Biochemist: The target is the cobalamin biosynthesis protein CbiX from Betaproteobacteria: MVKKAIILFSHGARDPRWKEPIINVQKLIQAQNPEMIVELAFLELMSPTLSECIEDIISKEIYQMTLVPIFFGQGGHIREDLPKLLAACSQKYPQMDLTVKPAVGEDLGVLQAIAKYCTDQ

The starting binder is a nanobody: QWQLVESGGGLVQAGGSLRLSCTASGFISSVDFIGWYRQTAGNEREWVAFIDSDGNTYYADSVKGRFTISRDNAKNTVYLQMNSLKPEDTAVYYCAAMEFIGYKPYHYWGQGTPVTVSS

Predicted structure:
């Protein structure tokens, strides 16, 4: 089976604790999919950047990737910056097959889980 | 590094129950996840149930309400109680642990214990 990678892409922050919930998502995916590669990448303020993450995955000879933006509220900043980053990466690595999913805050299942969390005891 | 030994597999009739045990050489509370996978011939292993280091439990949709994972830290053992078994639960069941070291996942697998559910 061709190896695939998932990139959990988020904004980043100076406080390293900011990434702890994202690491917990990574761990859950990895436990449920032991053969899959799951990496974290950040827009700014934390390593690795998206391009550094993609370079690392390609160095392992993995060319099929799914990018999952870990954003709830989407500012115009990410809507403008992400397409430019993706275009640059696609030009640098034309062999890469990158699928970009909608941000998690757009997923109905995620929103339903949040609503349930808010009302649970 | 990690040694995992499963037991408790066997033949059981549909609707029956079976309890699997997994004894580990390391402290099971120190890994990120410990639990069970299963595999049928010609297919990839699929996850069944996990316990994390905080004691939270996780179940695949296909087993929710029928299977219960638990642990006994004193015996360094994880259990899978399988109730209301169906023929589609027939598989080799693997105990597995996962830990992150330096942000890299490491998986440790047992040898597997076969479970057959007859109709």
């Amino acid at each position: 089976m061709v190896k695939k990678a998932i990139i959990l892409f988020s904004h980043g922050a100076r406080d390293p604790r900011w990434k702890e919930p994202i690491i917990n998502v990574q761990k859950l995916i990895q436990a449920q999919n032991p053969e899959m590669i799951v990496e974290l990448a950040f827009l700014e303020l934390m390593s690795p950047t998206l391009s550094e993450c993609i370079e690392d995955i390609i160095s392992k000879e993995i060319y099929q990737m799914t990018l999952v933006p870990i954003f709830f509220g989407q500012g115009g900043h990410i809507r403008e910056d992400l397409p430019k980053l993706l275009a640059a990466c696609s030009q640098k690595y034309p062999q890469m097959d990158l699928t970009v999913k909608p941000a998690v805050g757009e997923d109905l299942g995620v929103l339903q889980a949040i609503a349930k969390y808010c009302t649970d005891q | 590094q990690w040694q995992l030994v499963e037991s408790g597999g066997g033949l059981v009739q549909a609707g029956g129950s079976l309890r699997l045990s997994c004894t580990a050489s390391g402290f099971i509370s120190s890994v990120d996840f410990i639990g069970w996978y299963r595999q049928t011939a010609g297919n990839e292993r699929e996850w069944v149930a996990f316990i994390d280091s905080d004691g939270n439990t996780y179940y695949a949709d296909s087993v929710k309400g029928r299977f219960t994972i638990s642990r006994d830290n004193a015996k360094n053992t994880v259990y899978l109680q399988m109730n209301s078994l169906k023929p589609e639960d027939t598989a080799v069941y693997y105990c597995a642990a996962m830990e992150f070291i330096g942000y890299k996942p490491y998986h440790y697998w047992g040898q597997g214990t076969p479970v057959t559910v007859s109709s």

Where do they meet?

Structural biologist: Numbering sequentially along each chain, the site centres on a target helix bearing Gln26, Lys27, Leu28, Gln30, Ala31 and Gln32, and on Pro34 in the following loop. All three of the binder's CDR loops reach it, as do framework residues Tyr37, Trp47 and Trp109. The structures and binding effects alike are computed estimates that experiments would have to confirm.

Biochemist: Binder Asp32 forms a salt bridge with target Lys27, and binder Phe100 rests against target Gln26 and Lys27. Would Asp32Trp + Phe100Met make the complex more or less stable?

Structural biologist: Less stable, by prediction. No reliable pose emerges, so the new contacts are unknown. Losing the charge partner for target Lys27 may contribute.

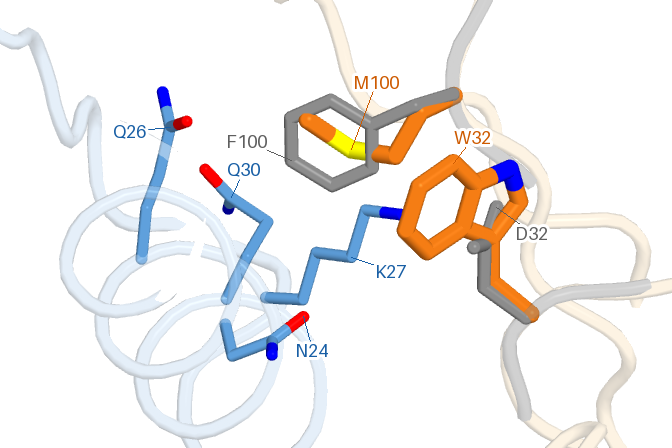
Asp32Trp + Phe100Met laid onto the earlier pose, with old side chains gray, new ones orange, and target Asn24, Gln26, Lys27 and Gln30 blue. Throughout, dashed lines are the polar contacts of just the one model drawn; the text follows the consensus of the predictions, so the two can differ.

Biochemist: Binder Tyr58 touches target Leu28, while binder Met98 lies across target Lys27, Gln30 and Ala31. Is Tyr58Met + Met98Trp better, worse or a tie?

Structural biologist: Worse in the model, which cannot place this variant with confidence. Tryptophan may be too bulky for a position so close to the helix.

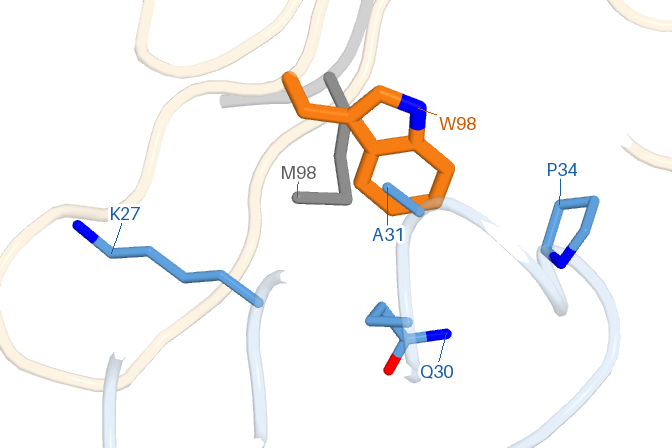
Met98Trp beside target Lys27, Gln30, Ala31 and Pro34.

Biochemist: Binder Phe33 covers target Lys27, Leu28 and Ala31, and binder Tyr103 meets target Ile23. Is Phe33Trp + Tyr103Ser a poorer binder than the incumbent, our best design so far?

Structural biologist: Yes, it is predicted to be poorer, and its placement is uncertain. Perhaps the larger ring at binder position 33 no longer fits against the helix.

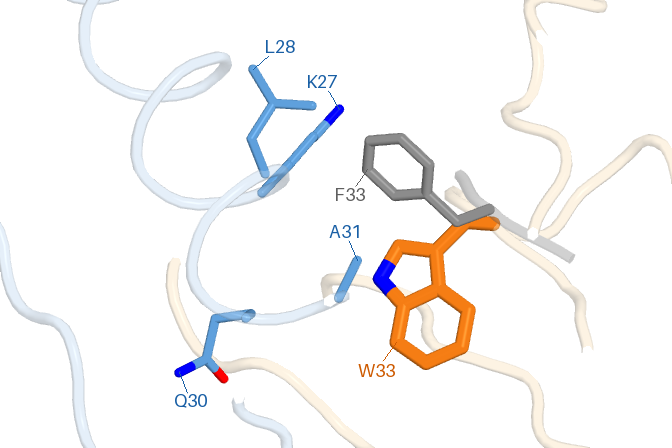
Phe33Trp beside target Lys27, Leu28, Gln30 and Ala31.

Biochemist: Binder Phe50 contacts target Ala31 and Gln32, and binder Pro105 contacts target Gln30. Does Phe50Leu + Pro105Leu improve recognition?

Structural biologist: No, predicted recognition worsens, with no dependable structure to inspect. Proline restricts the backbone, so replacing it could loosen CDR3, though either substitution might be responsible.

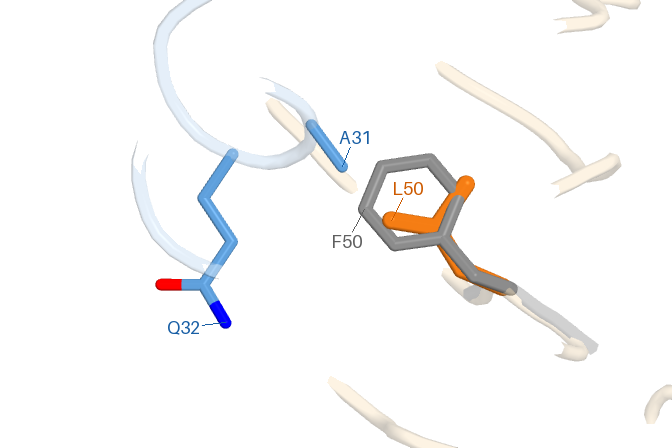
Phe50Leu laid onto the earlier pose, near target Ala31 and Gln32.

Biochemist: What is the expected outcome of Phe33Asp + Phe50Asp, which replaces both rings touching target Ala31?

Structural biologist: Probably diminished binding, again without a trustworthy pose. Burying carboxylates against a largely nonpolar patch would likely cost them their water with little in return.

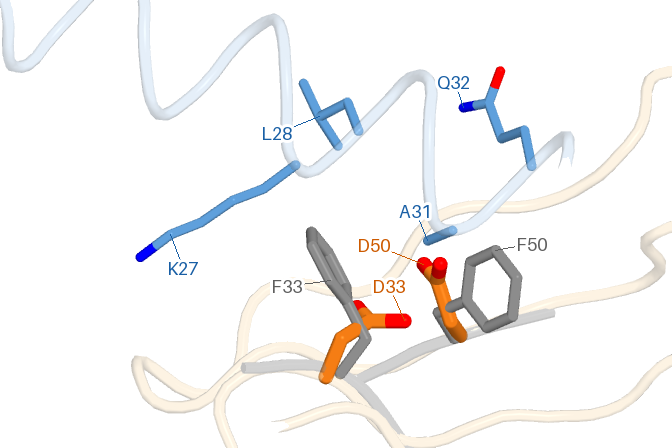
Phe33Asp + Phe50Asp laid onto the earlier pose, with target Lys27, Leu28, Ala31 and Gln32.

Biochemist: Binder His107 touches target Gln30 and Pro34 and hydrogen-bonds to that glutamine's backbone. Binder Phe100 sits on target Gln26 and Lys27. Would Phe100Trp + His107Ile make the complex more or less stable?

Structural biologist: Far more stable, by prediction, and this becomes the incumbent. Binder Trp100 lies against target Lys27 and Gln30, and binder Ile107 against target Pro34, without the hydrogen bond. Binder Arg45 also gains a salt bridge to target Glu35. A broad indole plausibly suits those long helix side chains, and isoleucine the nonpolar proline ring, but I cannot divide the credit.

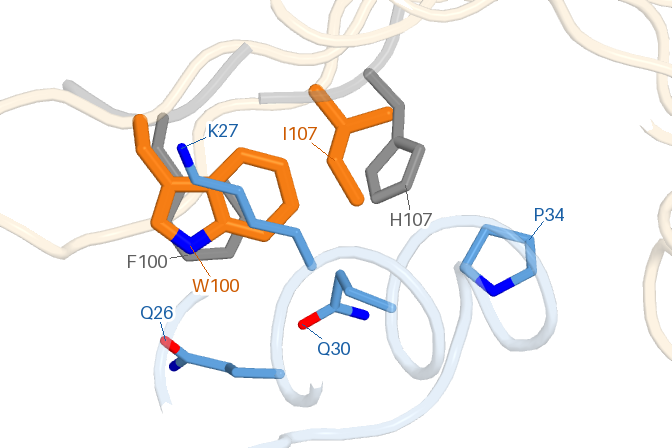
Phe100Trp + His107Ile with target Gln26, Lys27, Gln30 and Pro34.

Biochemist: Now binder Tyr103 touches target Lys19 and Ile23, and binder Asp32 still pairs with target Lys27. How would you tag Asp32Pro + Tyr103Arg: better, worse or tie?

Structural biologist: Worse, as computed. Binder Pro32 makes no lasting contact, and binder Arg103 keeps target Ile23 but approaches the positive Lys19. The salt bridges to target Lys27 and Glu35 both disappear, so lost attraction and added repulsion are likely causes.

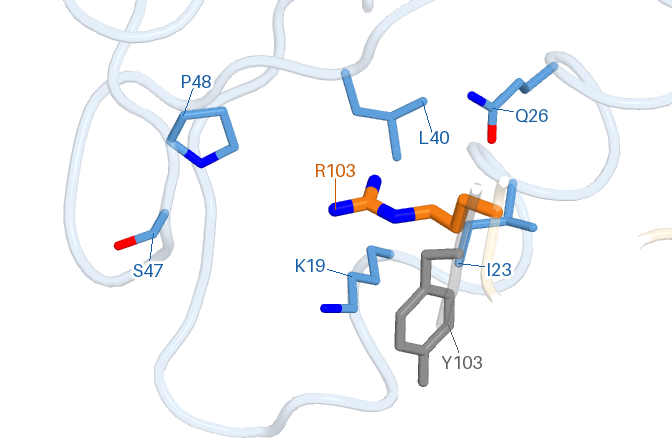
Tyr103Arg with target residues including Lys19, Ile23 and Gln26.

Biochemist: Binder Met98 now touches target Gln30, Ala31 and Pro34, with binder Trp100 on target Lys27 and Gln30. Is Met98Val + Trp100Phe poorer than the incumbent?

Structural biologist: Yes, its modelled binding is poorer. Binder Phe100 reaches target Gln26, Lys27 and Gln30, but binder Val98 has no persistent partner. Valine is probably too short to span the gap.

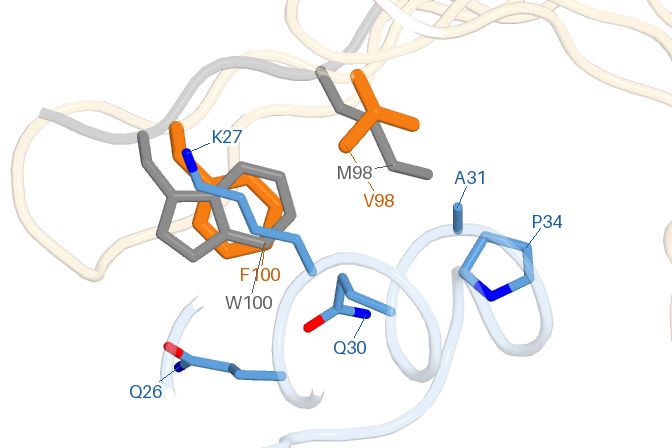
Met98Val + Trp100Phe with target Gln26, Lys27, Gln30, Ala31 and Pro34.

Biochemist: Binder Phe33 and Phe50 together cover target Lys27, Leu28, Ala31 and Gln32. Does Phe33Gln + Phe50Gln confer better recognition?

Structural biologist: No, recognition is predicted to decline. Both glutamines merely graze the helix, and the salt bridge to target Glu35 is lost. Together with the aspartate variant, this suggests that the patch needs some hydrophobic cover.

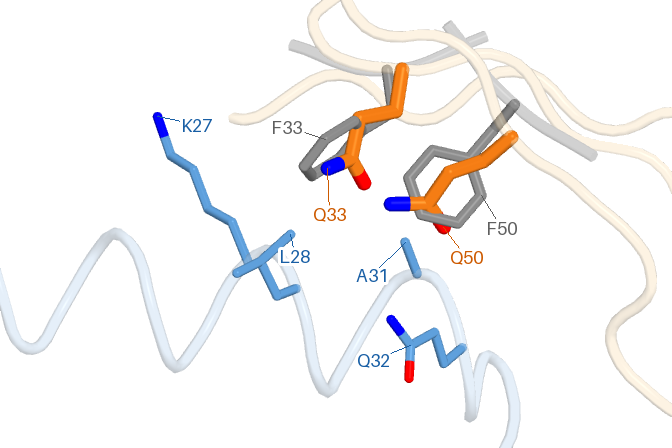
Phe33Gln + Phe50Gln with target Lys27, Leu28, Ala31 and Gln32.

Biochemist: What should we expect from Tyr58Trp + Trp100Val, where the tyrosine meets target Leu28 and the tryptophan target Lys27 and Gln30?

Structural biologist: Weaker binding is expected. Binder Trp58 still meets target Leu28, while binder Val100 touches target Gln26 and Lys27 but misses Gln30. Some contacts appear elsewhere, but they may not make up for the smaller surface at binder position 100.

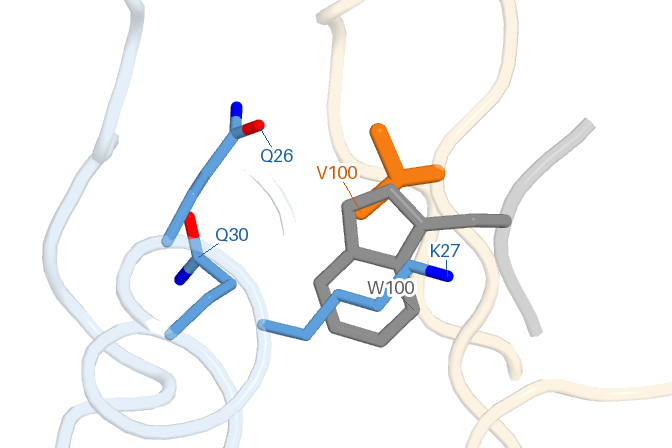
Trp100Val beside target Gln26, Lys27 and Gln30.

Biochemist: Phe33Trp + Met98Leu changes the ring on target Lys27, Leu28 and Ala31 and the chain on target Gln30, Ala31 and Pro34. Is the complex more or less stable?

Structural biologist: Much less stable in the prediction. Binder Trp33 keeps the same partners, but binder Leu98 retains only target Gln30, and binder Trp100 and Tyr103 lose target Gln30 and Ile23, respectively. A larger ring beside a branched chain may unsettle CDR3.

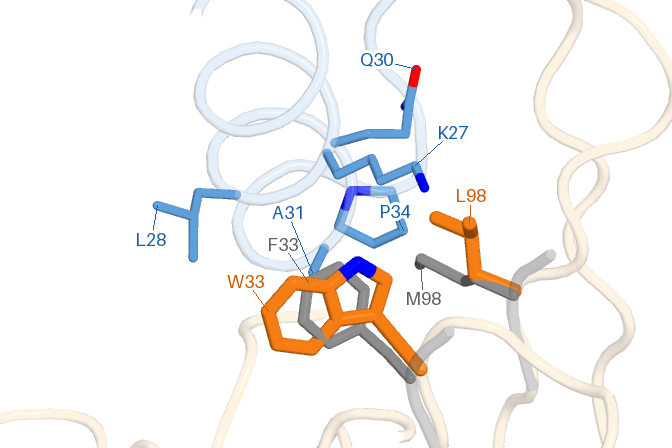
Phe33Trp + Met98Leu with target Lys27, Leu28, Gln30, Ala31 and Pro34.

Biochemist: Phe50Leu + Met98Gln changes that same methionine, plus the ring on target Ala31 and Gln32. Better, worse or tie?

Structural biologist: Better, by prediction, making it the new incumbent. Binder Leu50 touches only target Ala31. Binder Gln98 lies against target Gln30 and Ala31 and hydrogen-bonds to the alanine's backbone. Glutamine offers roughly methionine's reach with a polar tip, which may outweigh losing the salt bridge to target Glu35. Phe50Leu fares worse alongside Pro105Leu, so a pair's result need not apply to each member.

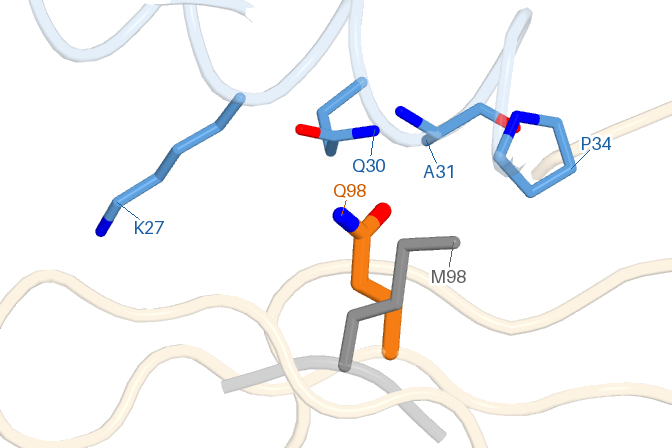
Met98Gln beside target Lys27, Gln30, Ala31 and Pro34.

Biochemist: Gln98Arg + Trp100Ile replaces that hydrogen-bonding glutamine and the indole now spanning target Gln26, Lys27 and Gln30. Is this variant a poorer binder?

Structural biologist: Yes, far poorer as modelled, and the pose changes. Binder Arg98 bonds to the backbone of target Pro34 and Met36, while binder Ile100 holds no consistent contact. The longer arginine may draw the binder toward the loop as its grip on the helix loosens.

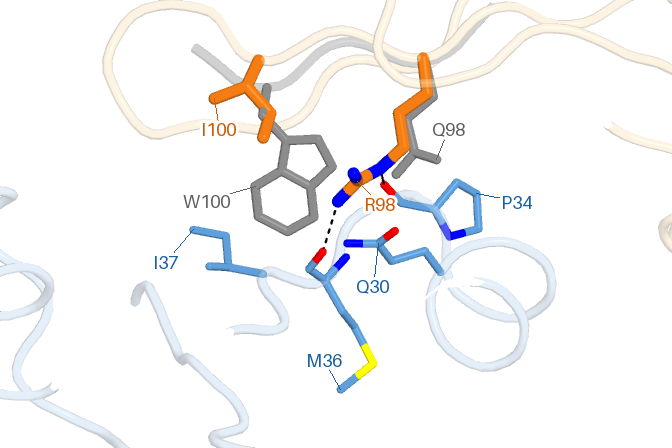
Gln98Arg + Trp100Ile, with the old binder laid onto the new pose near target Gln30, Pro34, Met36 and Ile37.

Biochemist: Does Asp32Ile + Tyr58His improve recognition? The aspartate pairs with target Lys27, and the tyrosine touches target Leu28.

Structural biologist: No, computed recognition falls sharply. Binder His58 maintains contact with target Leu28, but binder Ile32 only brushes target Lys27. The missing salt bridge is the likelier cause.

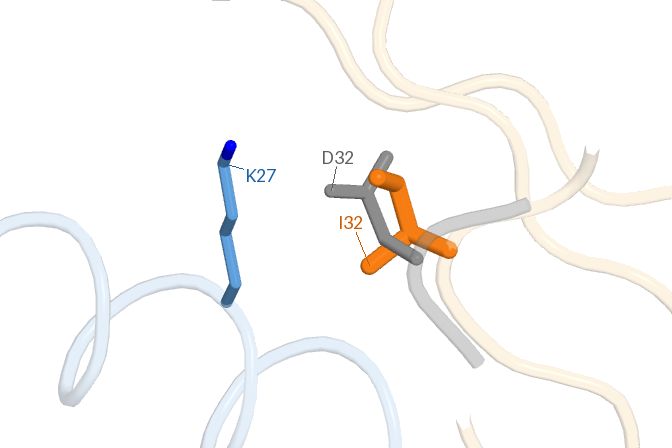
Asp32Ile beside target Lys27.

Biochemist: Neither Glu99 nor Tyr103 in the incumbent's CDR3 keeps a regular contact with the target. What is the expected outcome of Glu99Ile + Tyr103Gly?

Structural biologist: Improved binding is expected, and both substitutions carry forward. Neither new residue settles against the target, although binder Ile107 regains a contact with target Pro34 that is absent in the previous incumbent. The contacts explain little here; altered loop shape or charge is only a guess.

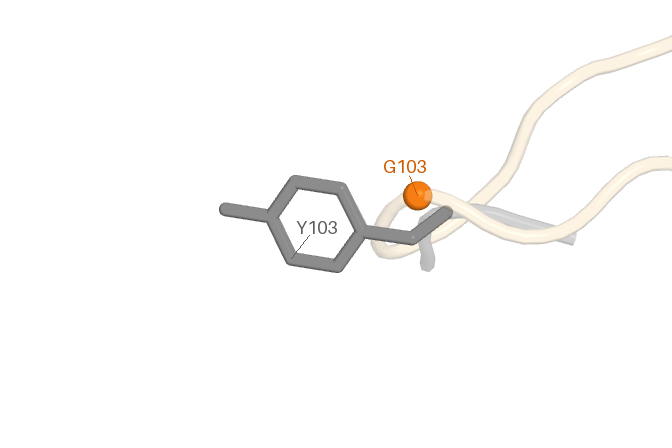
Tyr103Gly, with no target residue near enough to draw.

Biochemist: Binder Trp100 spans target Gln26, Lys27 and Gln30, and binder Ile107 rests on target Pro34. Would Trp100Phe + Ile107Asp stabilize or destabilize the complex?

Structural biologist: The prediction is a far less stable complex. Binder Phe100 keeps the same partners, but binder Asp107 scarcely reaches target Pro34, and binder Gln98 loses the incumbent's hydrogen bond to the target Lys27 backbone. A carboxylate is probably a poor match for the proline ring.

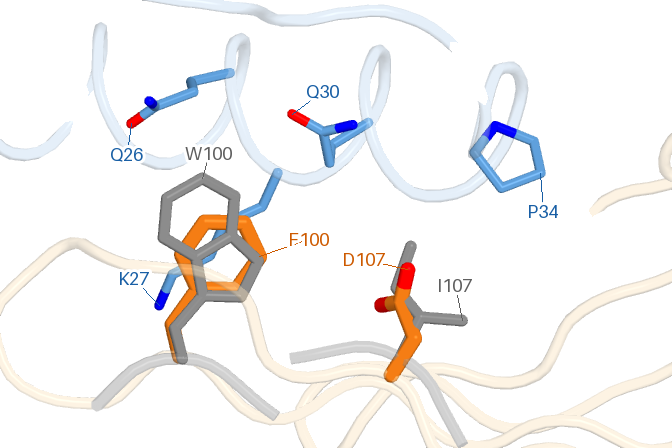
Trp100Phe + Ile107Asp with target Gln26, Lys27, Gln30 and Pro34.

Biochemist: Binder Leu50 touches target Ala31, and binder Gln98 bonds to the backbone of target Lys27 and Ala31. Does Leu50Phe + Gln98Phe bind more poorly than the incumbent?

Structural biologist: Yes, it is predicted to. Binder Phe50 adds target Leu28 and Gln32, and binder Phe98 covers target Gln30, Ala31 and Pro34, but its ring cannot make those hydrogen bonds. Binder Trp100 also loses target Gln26, and binder Ile107 loses target Pro34. The added aromatic surface apparently does not compensate.

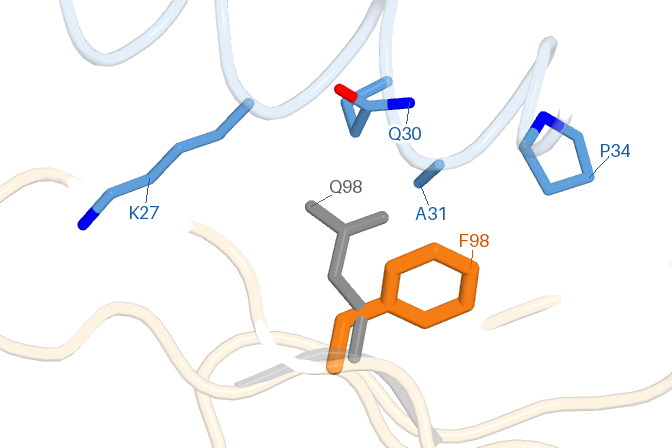
Gln98Phe beside target Lys27, Gln30, Ala31 and Pro34.

Biochemist: Asp32Glu + Leu50Tyr changes the charge partner of target Lys27 and the leucine on target Ala31. Does recognition improve?

Structural biologist: No, modelled recognition is much worse. Binder Glu32 preserves the salt bridge, and binder Tyr50 adds a hydrogen bond to target Gln32. However, binder Gln98 loses its backbone bonds and binder Phe33 loses target Leu28. The longer side chains may push the centre of the interface out of register.

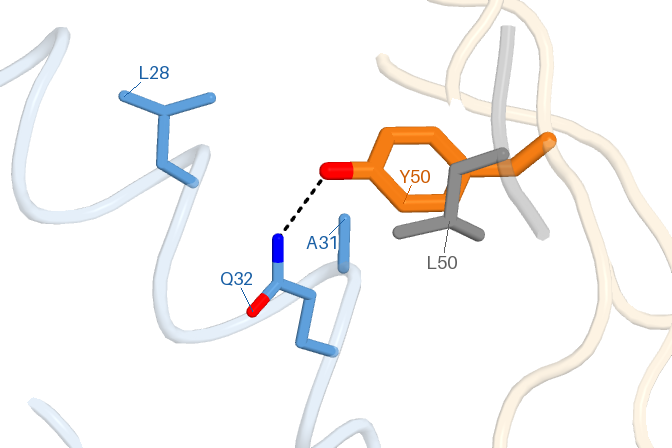
Leu50Tyr beside target Leu28, Ala31 and Gln32.

Biochemist: Which design comes out best overall?

Structural biologist: The one carrying Phe50Leu + Met98Gln + Glu99Ile + Phe100Trp + Tyr103Gly + His107Ile: QWQLVESGGGLVQAGGSLRLSCTASGFISSVDFIGWYRQTAGNEREWVALIDSDGNTYYADSVKGRFTISRDNAKNTVYLQMNSLKPEDTAVYYCAAQIWIGGKPYIYWGQGTPVTVSS

It is predicted to bind far better than the starting nanobody, with moderate confidence in the interface.

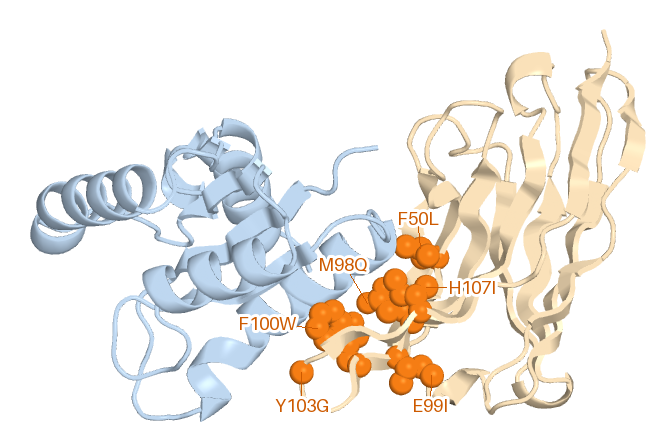
The whole final complex, with the target pale blue, the binder pale orange and side chains that differ from the start as orange spheres.

Biochemist: So what does this target want from a binder?

Structural biologist: The predictions favor a close-fitting, largely hydrophobic cover with well-placed polar groups. On the binder, that means Asp32 pairing with target Lys27, Phe33 and Leu50 over target Ala31, and Tyr58 on target Leu28. In CDR3, they favor Gln98 bonding to the helix backbone, a broad Trp100 across target Gln26, Lys27 and Gln30, and a nonpolar Ile107 joining framework Tyr37 and Trp109 around target Pro34. Binder Ile99 and Gly103 are favored together, for unclear reasons.

The predictions disfavor making binder positions 33 and 50 both polar, enlarging 33, shrinking 100, putting a branched or bulky residue at 98, or placing an acid at 107. Because the substitutions come in pairs, each preference is an inference. Overall, they favor preserving the fit on the helix above adding contacts at its edges.